The target is the thiosulfate sulfurtransferase GlpE from Alphaproteobacteria, with the sequence: MQIYQNSEITVHQLNELREEDKKIQILDVREDTERDHAHIKKSIHIKLNEITRRLTELDKNRNIFVMCHTGTRSHTVVKWLKSQGYHHSVNVLGGIDAWAALIDRSIRRY

The starting binder is a nanobody, numbered sequentially along its chain: QVQLVESGGGLVQAGGSLRLSCAASGFTFGILAMAWFRRAPGKEREFVAAILLDVGVKFYTDSVKGRFTISRDHAKNTVSLQMNSLRPEDTAVYYCAAWMYNYRGREDLDYWGQGTRVTVSA

Structure prediction before any mutation:
Amino acid sequence: MQIYQNSEITVHQLNELREEDKKIQILDVREDTERDHAHIKKSIHIKLNEITRRLTELDKNRNIFVMCHTGTRSHTVVKWLKSQGYHHSVNVLGGIDAWAALIDRSIRRY
Amino acid sequence: QVQLVESGGGLVQAGGSLRLSCAASGFTFGILAMAWFRRAPGKEREFVAAILLDVGVKFYTDSVKGRFTISRDHAKNTVSLQMNSLRPEDTAVYYCAAWMYNYRGREDLDYWGQGTRVTVSA
């Protein structure tokens, strides 16, 4: 599977990649209450205040598609991850809100 | 218009300290994060530290962890970088950057200051 090269991805593009590879790394950096409200099945959950000490749970040789509610928090996480050697980190534009609106309408929006 | 203004750079001996400041103005909506990057001579700009202004979460590159502290000043949209135990390899132009809320849901552009020079002598 080729590495996705850009620093940002739309939810449509992410869905296409997910259909091809069921083991892609989708990282949800939202708070526990947001995660409990709704989340993408099989996504990895690491809150913002935990990511610095839990980096080794992520495979740096593969893409990491970083997601928050609308893509703004995850933008900062991607820049930091790249500084830590996670060069294949990618921000998901529009976050889970866009995913719920365009890809999987069963996910509750907020 | 949008401006990021850095201050506090200078010449310091190894083991010394400096405090950089960055003030942001001209933004229509609140800034989500502010960060420091640096560029050493002949090298690419590299991430140093960032703070998410809403929640106060901080990120650091490994080489500065424990020596540098990013913090939010009382004045809104202002951050500082306290740099302690400075080493010659910290010599660089330090740039302030900001990411802001996208009013129309578009991805915001990264905004950059002009930089402030820090020189650490042996």
């Amino acid at each position: 599977m080729q590495i996705y090269q850009n620093s940002e991805i739309t939810v449509h593009q992410l869905n296409e990649l997910r259909e091809e590879d069921k083991k892609i790394q989708i990282l949800d950096v939202r708070e526990d209450t947001e995660r409990d409200h709704a989340h993408i099945k099989k996504s990895i959950h690491i809150k913002l205040n935990e990511i610095t000490r839990r980096l080794t749970e992520l495979d740096k040789n593969r893409n990491i598609f970083v997601m928050c509610h609308t893509g703004t928090r995850s933008h900062t996480v991607v820049k930091w991850l790249k500084s830590q050697g996670y060069h294949h980190s990618v921000n998901v534009l529009g976050g889970i809100d866009a995913w719920a609106a365009l890809i999987d309408r069963s996910i509750r929006r907020y | 218009q949008v401006q990021l203004v850095e201050s506090g750079g200078g010449l310091v001996q190894a083991g010394g300290s400096l405090r950089l400041s960055c003030a942001a103005s001209g933004f229509t909506f609140g800034i989500l994060a502010m960060a420091w990057f640096r560029r050493a001579p002949g090298k690419e700009r590299e991430f140093v530290a960032a703070i998410l202004l809403d929640v106060g979460v901080k990120f650091y590159t490994d080489s500065v962890k424990g020596r540098f502290t990013i913090s939010r000043d009382h004045a809104k949209n202002t951050v500082s970088l306290q740099m302690n135990s400075l080493r010659p390899e910290d010599t660089a132009v330090y740039y302030c950057a900001a990411w802001m809320y996208n009013y129309r849901g578009r991805e915001d552009l990264d905004y950059w200051g002009q930089g402030t020079r820090v020189t650490v002598s042996a």

Binding changes reflect how a model judges each variant's interface, so structures and outcomes alike are computed, not measured.

Consider first the edit of binder Phe59 to Pro, which greatly harms predicted binding relative to the starting design, the initial reference. Phe59 lies in CDR2 and rests against the target's helical residues Ile51, Thr52, Thr76 and Trp80. With proline, the binder cannot be placed reliably, perhaps because the ring is lost and the backbone is constrained as well.

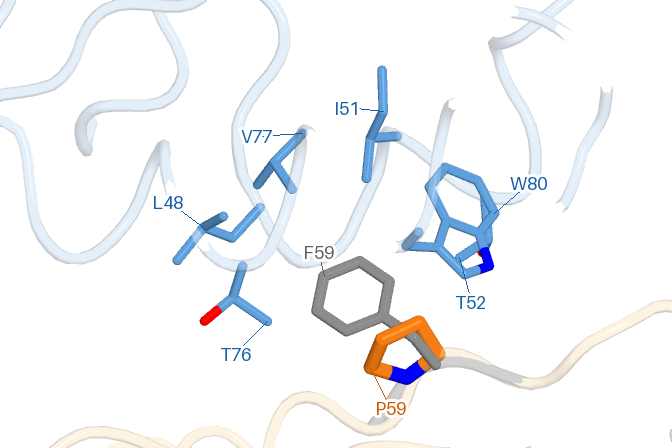
Binder Phe59 to Pro, overlaid on the reference pose near target Ile51, Thr76 and Trp80, with the old side chain gray, the new one orange and target residues blue. Only one of the repeated predictions is pictured each time, with dashes for its possible hydrogen bonds; the text goes by what most predictions agree on, which may be fewer bonds.

The next step takes binder Phe59 to Trp: predicted binding deteriorates sharply against the reference. The side chain remains aromatic, yet no dependable binding mode emerges. The larger indole may not fit the space that the phenyl ring occupies between target Ile51 and Trp80.

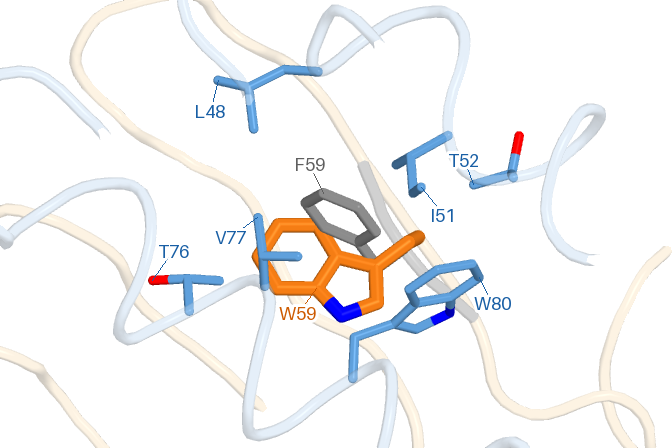
Binder Phe59 to Trp, overlaid on the reference pose near target Ile51, Thr52, Thr76 and Trp80.

With the edit of Ala50 to Arg in CDR2, the binder's modelled hold on the target loosens greatly. Ala50 only grazes target Thr76, and the arginine variant has no trustworthy placement. A long, charged side chain probably cannot be accommodated where a methyl group already reaches the target.

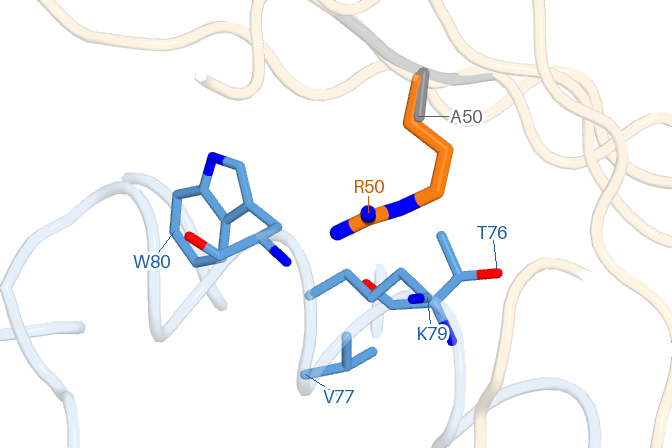
Binder Ala50 to Arg, overlaid on the reference pose near target Thr76, Lys79 and Trp80.

Between the reference and the variant taking binder Asp110 to Met, the better predicted binder is by far the reference. Asp110, in CDR3, forms a salt bridge with target Lys79. Methionine has no charge to offer the lysine, which may be why the arrangement of the complex becomes uncertain.

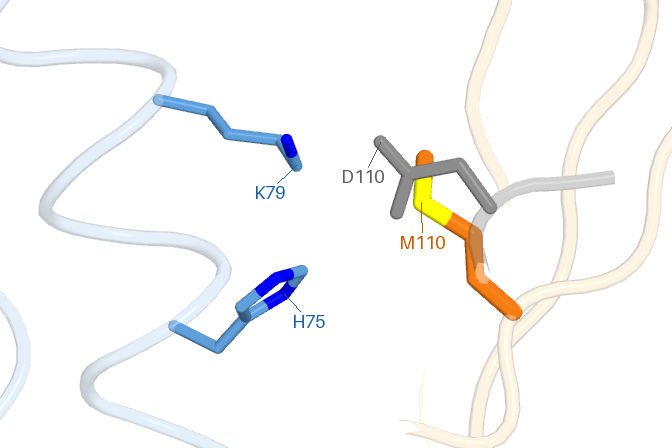
Binder Asp110 to Met, with target His75 and Lys79.

The result for binder Phe59 to Met is a steep fall in predicted binding. Again the binder finds no convincing position. Methionine is hydrophobic and flexible, but it presumably cannot reproduce the flat surface that phenylalanine presents to target Ile51, Thr52, Thr76 and Trp80.

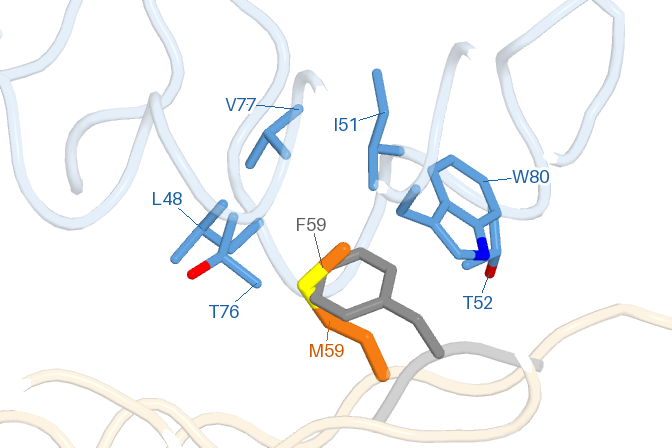
Binder Phe59 to Met, with target Ile51, Thr52, Thr76 and Trp80.

Carrying the CDR3 edit Asp108 to Val, the binder is greatly improved in predicted binding. Asp108 has no persistent partner on the target, whereas valine sits against Thr72 and His75. Elsewhere, binder Asp62 gains a hydrogen bond to target Gln84. A small nonpolar group likely settles on this helix more readily than a carboxylate, which is costly to remove from water. This variant becomes the reference.

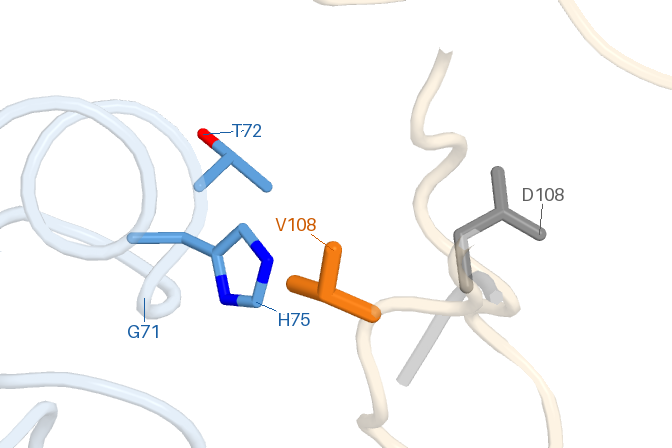
Binder Asp108 to Val, with target Gly71, Thr72 and His75.

Consider next binder Leu52 to Ile in CDR2, which helps predicted binding. Leucine contacts target Leu48, Arg73 and Thr76, and isoleucine retains Leu48 and Thr76 in this model. No new contact explains the gain, although branching nearer the backbone may suit the site. Ile52 is carried forward with Val108.

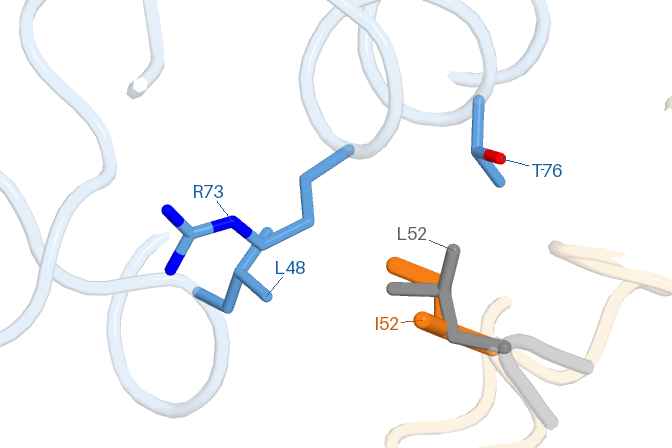
Binder Leu52 to Ile, with target Leu48, Arg73 and Thr76.

The following step takes binder Asp110 to Leu: computed binding falls far below that of the reference. Here the aspartate both hydrogen bonds to target His75 and pairs with Lys79, while leucine makes no lasting contact. A new hydrogen bond from binder Trp99 to target His75 does not compensate. Together with the methionine result, this suggests that the position needs its negative charge.

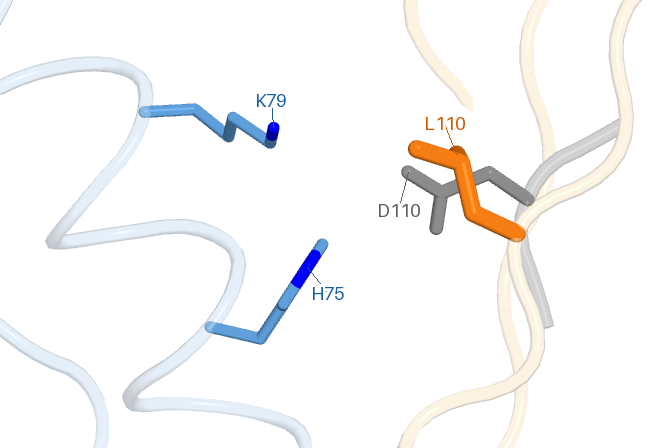
Binder Asp110 to Leu, with target His75 and Lys79.

With the edit of Ile52 to Tyr, the binder's predicted grip weakens severely. Tyrosine keeps the contact with target Leu48 but loses Thr76, and the binder shifts. Its Phe47 leaves target Ser83, its Phe59 leaves Thr76, and the backbone hydrogen bond between its Tyr60 and target Trp80 disappears. The bulky ring appears to displace the neighbouring interface.

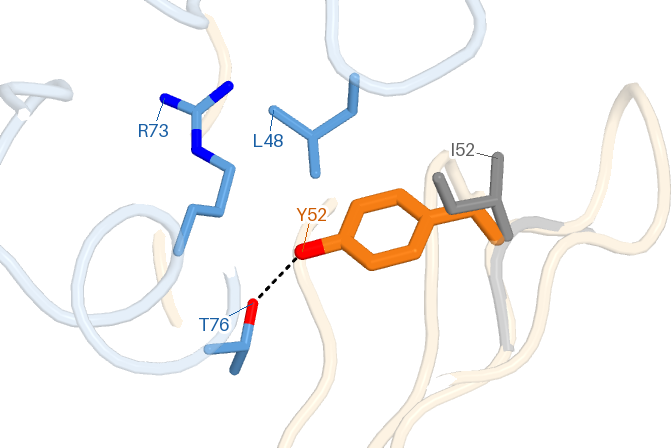
Binder Ile52 to Tyr near target Leu48, Arg73 and Thr76, with the reference binder overlaid on the new pose.

Of the reference and the variant taking binder Tyr101 to Phe, neither is clearly the better predicted binder. Either ring at this CDR3 position lies against target Thr72, so the hydroxyl seems to contribute little. The reference keeps Tyr101.

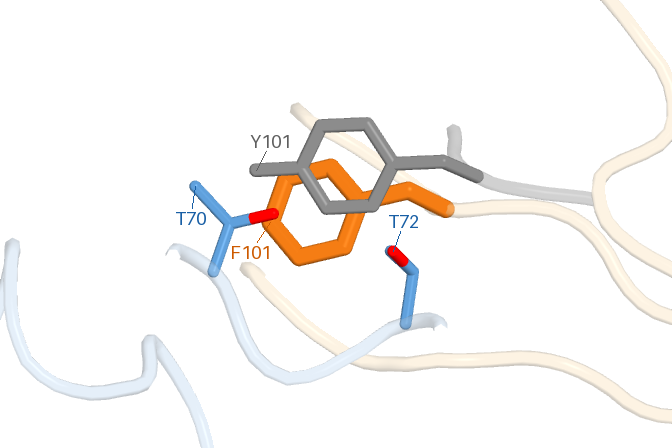
Binder Tyr101 to Phe, with target Thr70 and Thr72.

The result for binder Asp110 to Glu is an improvement in predicted binding. Glutamate preserves the hydrogen bond to target His75 and the salt bridge with Lys79, and it also packs against His75. Binder Tyr101 meanwhile gains a contact with target Gly94. The extra methylene plausibly adds reach and packing surface without sacrificing the charge. Glu110 joins Ile52 and Val108 in the reference.

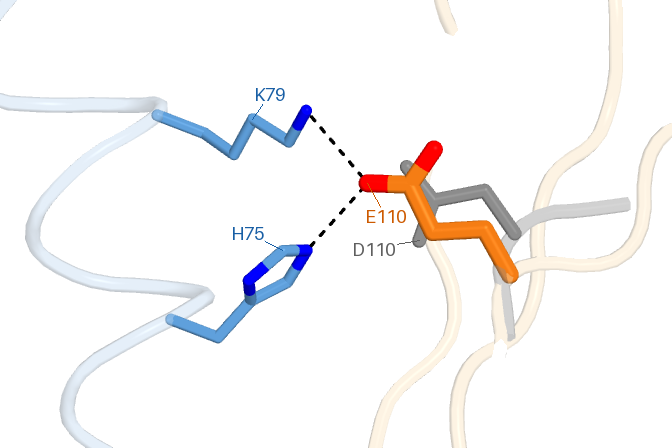
Binder Asp110 to Glu, with target His75 and Lys79.

Carrying Val108 to Asp, a return to the starting residue, the binder is strongly impaired in predicted binding. The valine's packing against target His75 is lost. Aspartate forms a hydrogen bond to target Asn91, but it also lies near the negatively charged Glu8. Lost packing and repulsion probably outweigh the new bond, and Val108 stays.

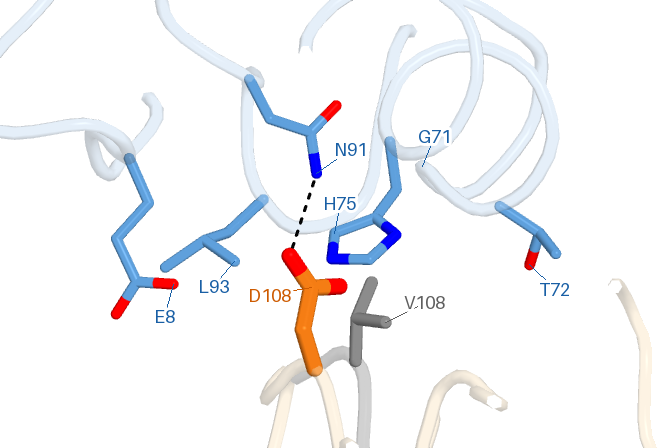
Binder Val108 to Asp, with target Glu8, His75 and Asn91.

Turning to binder Trp99 to Asn in CDR3, the edit hurts predicted binding. Tryptophan spans target His75, Thr76 and Lys79 and hydrogen bonds to Thr76, whereas asparagine only brushes Thr72, His75 and Thr76. Nearby contacts rearrange: binder Phe59 trades target Thr76 for Val77, binder Val57 and Val108 reach target Asn49 and Gly71 respectively, and binder Tyr101 loses target Gly94. These adjustments apparently cannot replace the broad indole, which is retained.

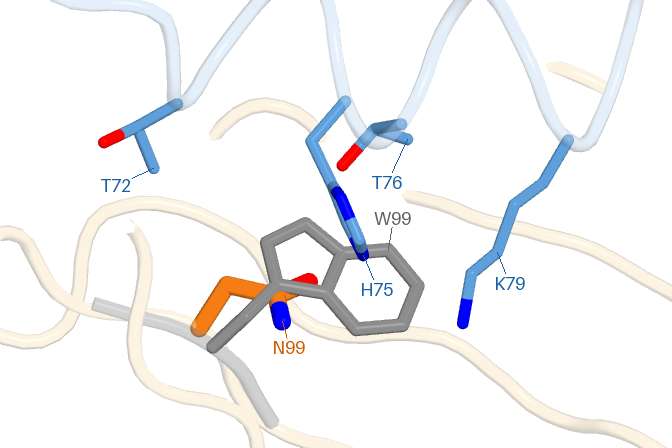
Binder Trp99 to Asn, with target Thr72, His75, Thr76 and Lys79.

Another step takes binder Glu107 to Tyr: predicted binding holds roughly steady against the reference. Both side chains make only glancing contact with target Leu93, suggesting that this CDR3 position is peripheral. Binder Arg106 picks up a contact with target Ala98 without evident benefit, and the edit is not kept.

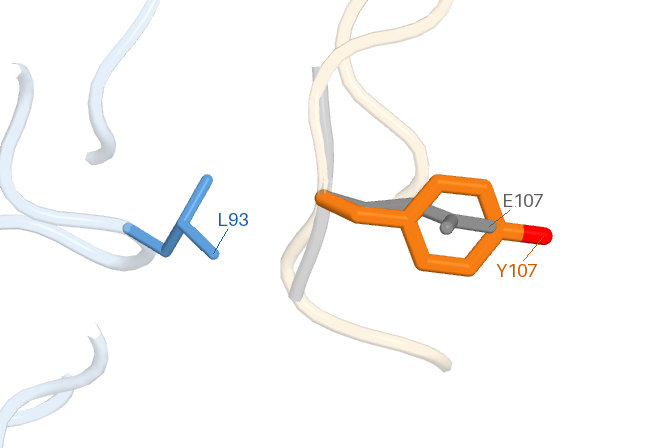
Binder Glu107 to Tyr, with target Leu93.

With the edit of Arg106 to Tyr in CDR3, the binder's modelled hold is essentially unchanged. Arginine sits near the like charge of target Arg109, while tyrosine lies along target Gly94, Ala98 and Leu102. Exchanging repulsion for packing looks favourable, so the contacts do not explain the neutral result. Arg106 remains.

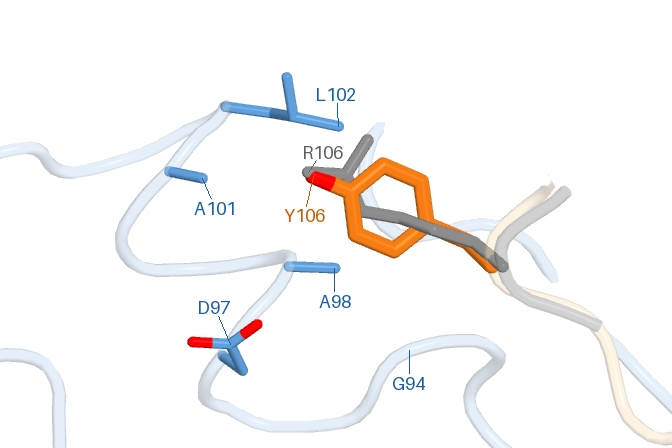
Binder Arg106 to Tyr, with target Gly94, Ala98 and Leu102.

Between the reference and the variant taking binder Ile52 to Trp, the reference is predicted to bind far better. In the current reference, Ile52 nestles against target Leu48, Arg73 and Thr76. Tryptophan leaves the binder without a reliable placement and, like tyrosine, is probably too large for the site.

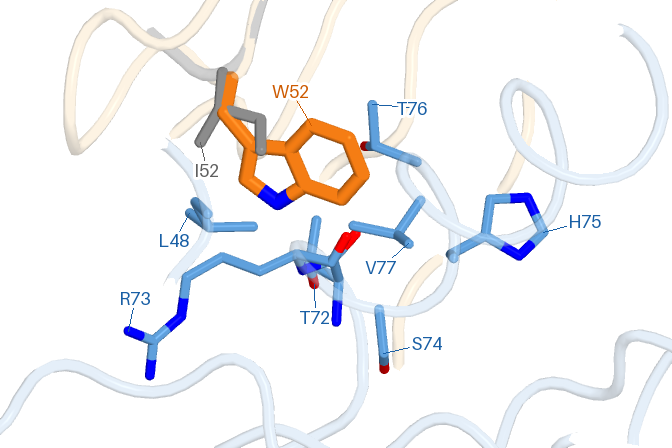
Binder Ile52 to Trp, overlaid on the reference pose near target Leu48, Arg73 and Thr76.

The result for binder Phe59 to Ser is a large loss of predicted binding. No well-defined complex is obtained, and a small polar side chain is unlikely to cover target Ile51, Thr52, Thr76 and Trp80. Since proline, tryptophan and methionine also fare badly, the site seems to select for shape as well as hydrophobicity.

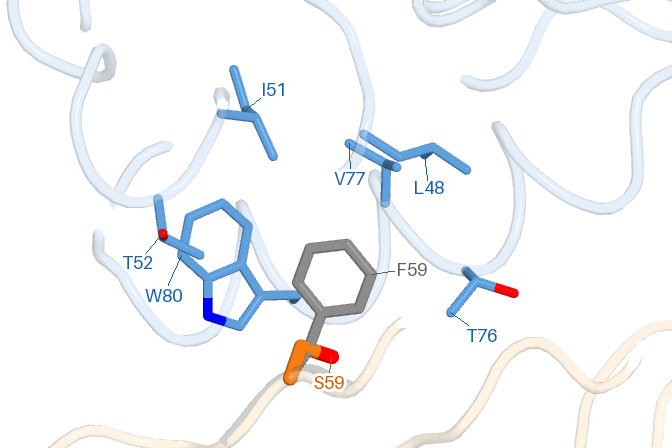
Binder Phe59 to Ser, overlaid on the reference pose near target Ile51, Thr52, Thr76 and Trp80.

The best design of the series combines Leu52 to Ile, Asp108 to Val and Asp110 to Glu. Its interface is modelled with confidence, and it is predicted to bind far better than the start. Its sequence is: QVQLVESGGGLVQAGGSLRLSCAASGFTFGILAMAWFRRAPGKEREFVAAIILDVGVKFYTDSVKGRFTISRDHAKNTVSLQMNSLRPEDTAVYYCAAWMYNYRGREVLEYWGQGTRVTVSA

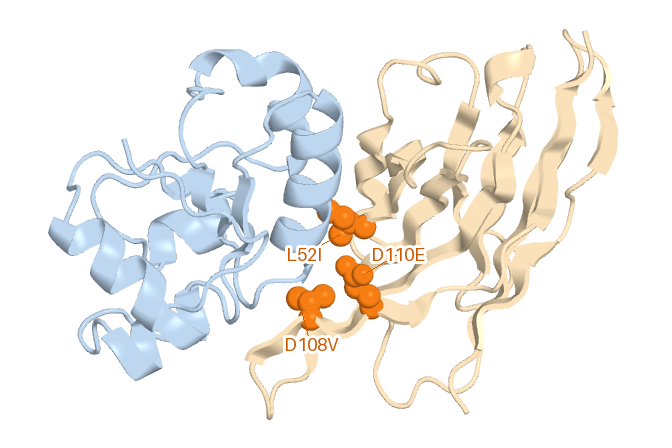
The whole final complex, with the target pale blue, the binder pale orange and the side chains of binder Ile52, Val108 and Glu110 as orange spheres.

Against this target, the predictions favour a binder that fits closely along the helix bearing Thr72, His75, Thr76, Lys79 and Trp80. In CDR2, they call for phenylalanine at position 59 and a compact aliphatic residue at 52, preferably isoleucine, both bridging this helix and the target's Leu48 to Thr52 stretch. In CDR3, they favour tryptophan at 99, a small nonpolar residue such as valine at 108, and an acid at 110, preferably glutamate, to engage target His75 and Lys79. The binder's framework adds contacts through Phe37, Phe47, Tyr60 and Asp62, although no edit tests their importance.

Binder positions 101, 106 and 107 each tolerate the replacement tried, without predicted gain. The changes that the predictions disfavour are replacing Phe59, putting arginine at 50 or a large aromatic ring at 52, shrinking Trp99 to a small polar residue, placing aspartate at 108 near target Glu8, and exchanging the acid at 110 for a hydrophobic side chain.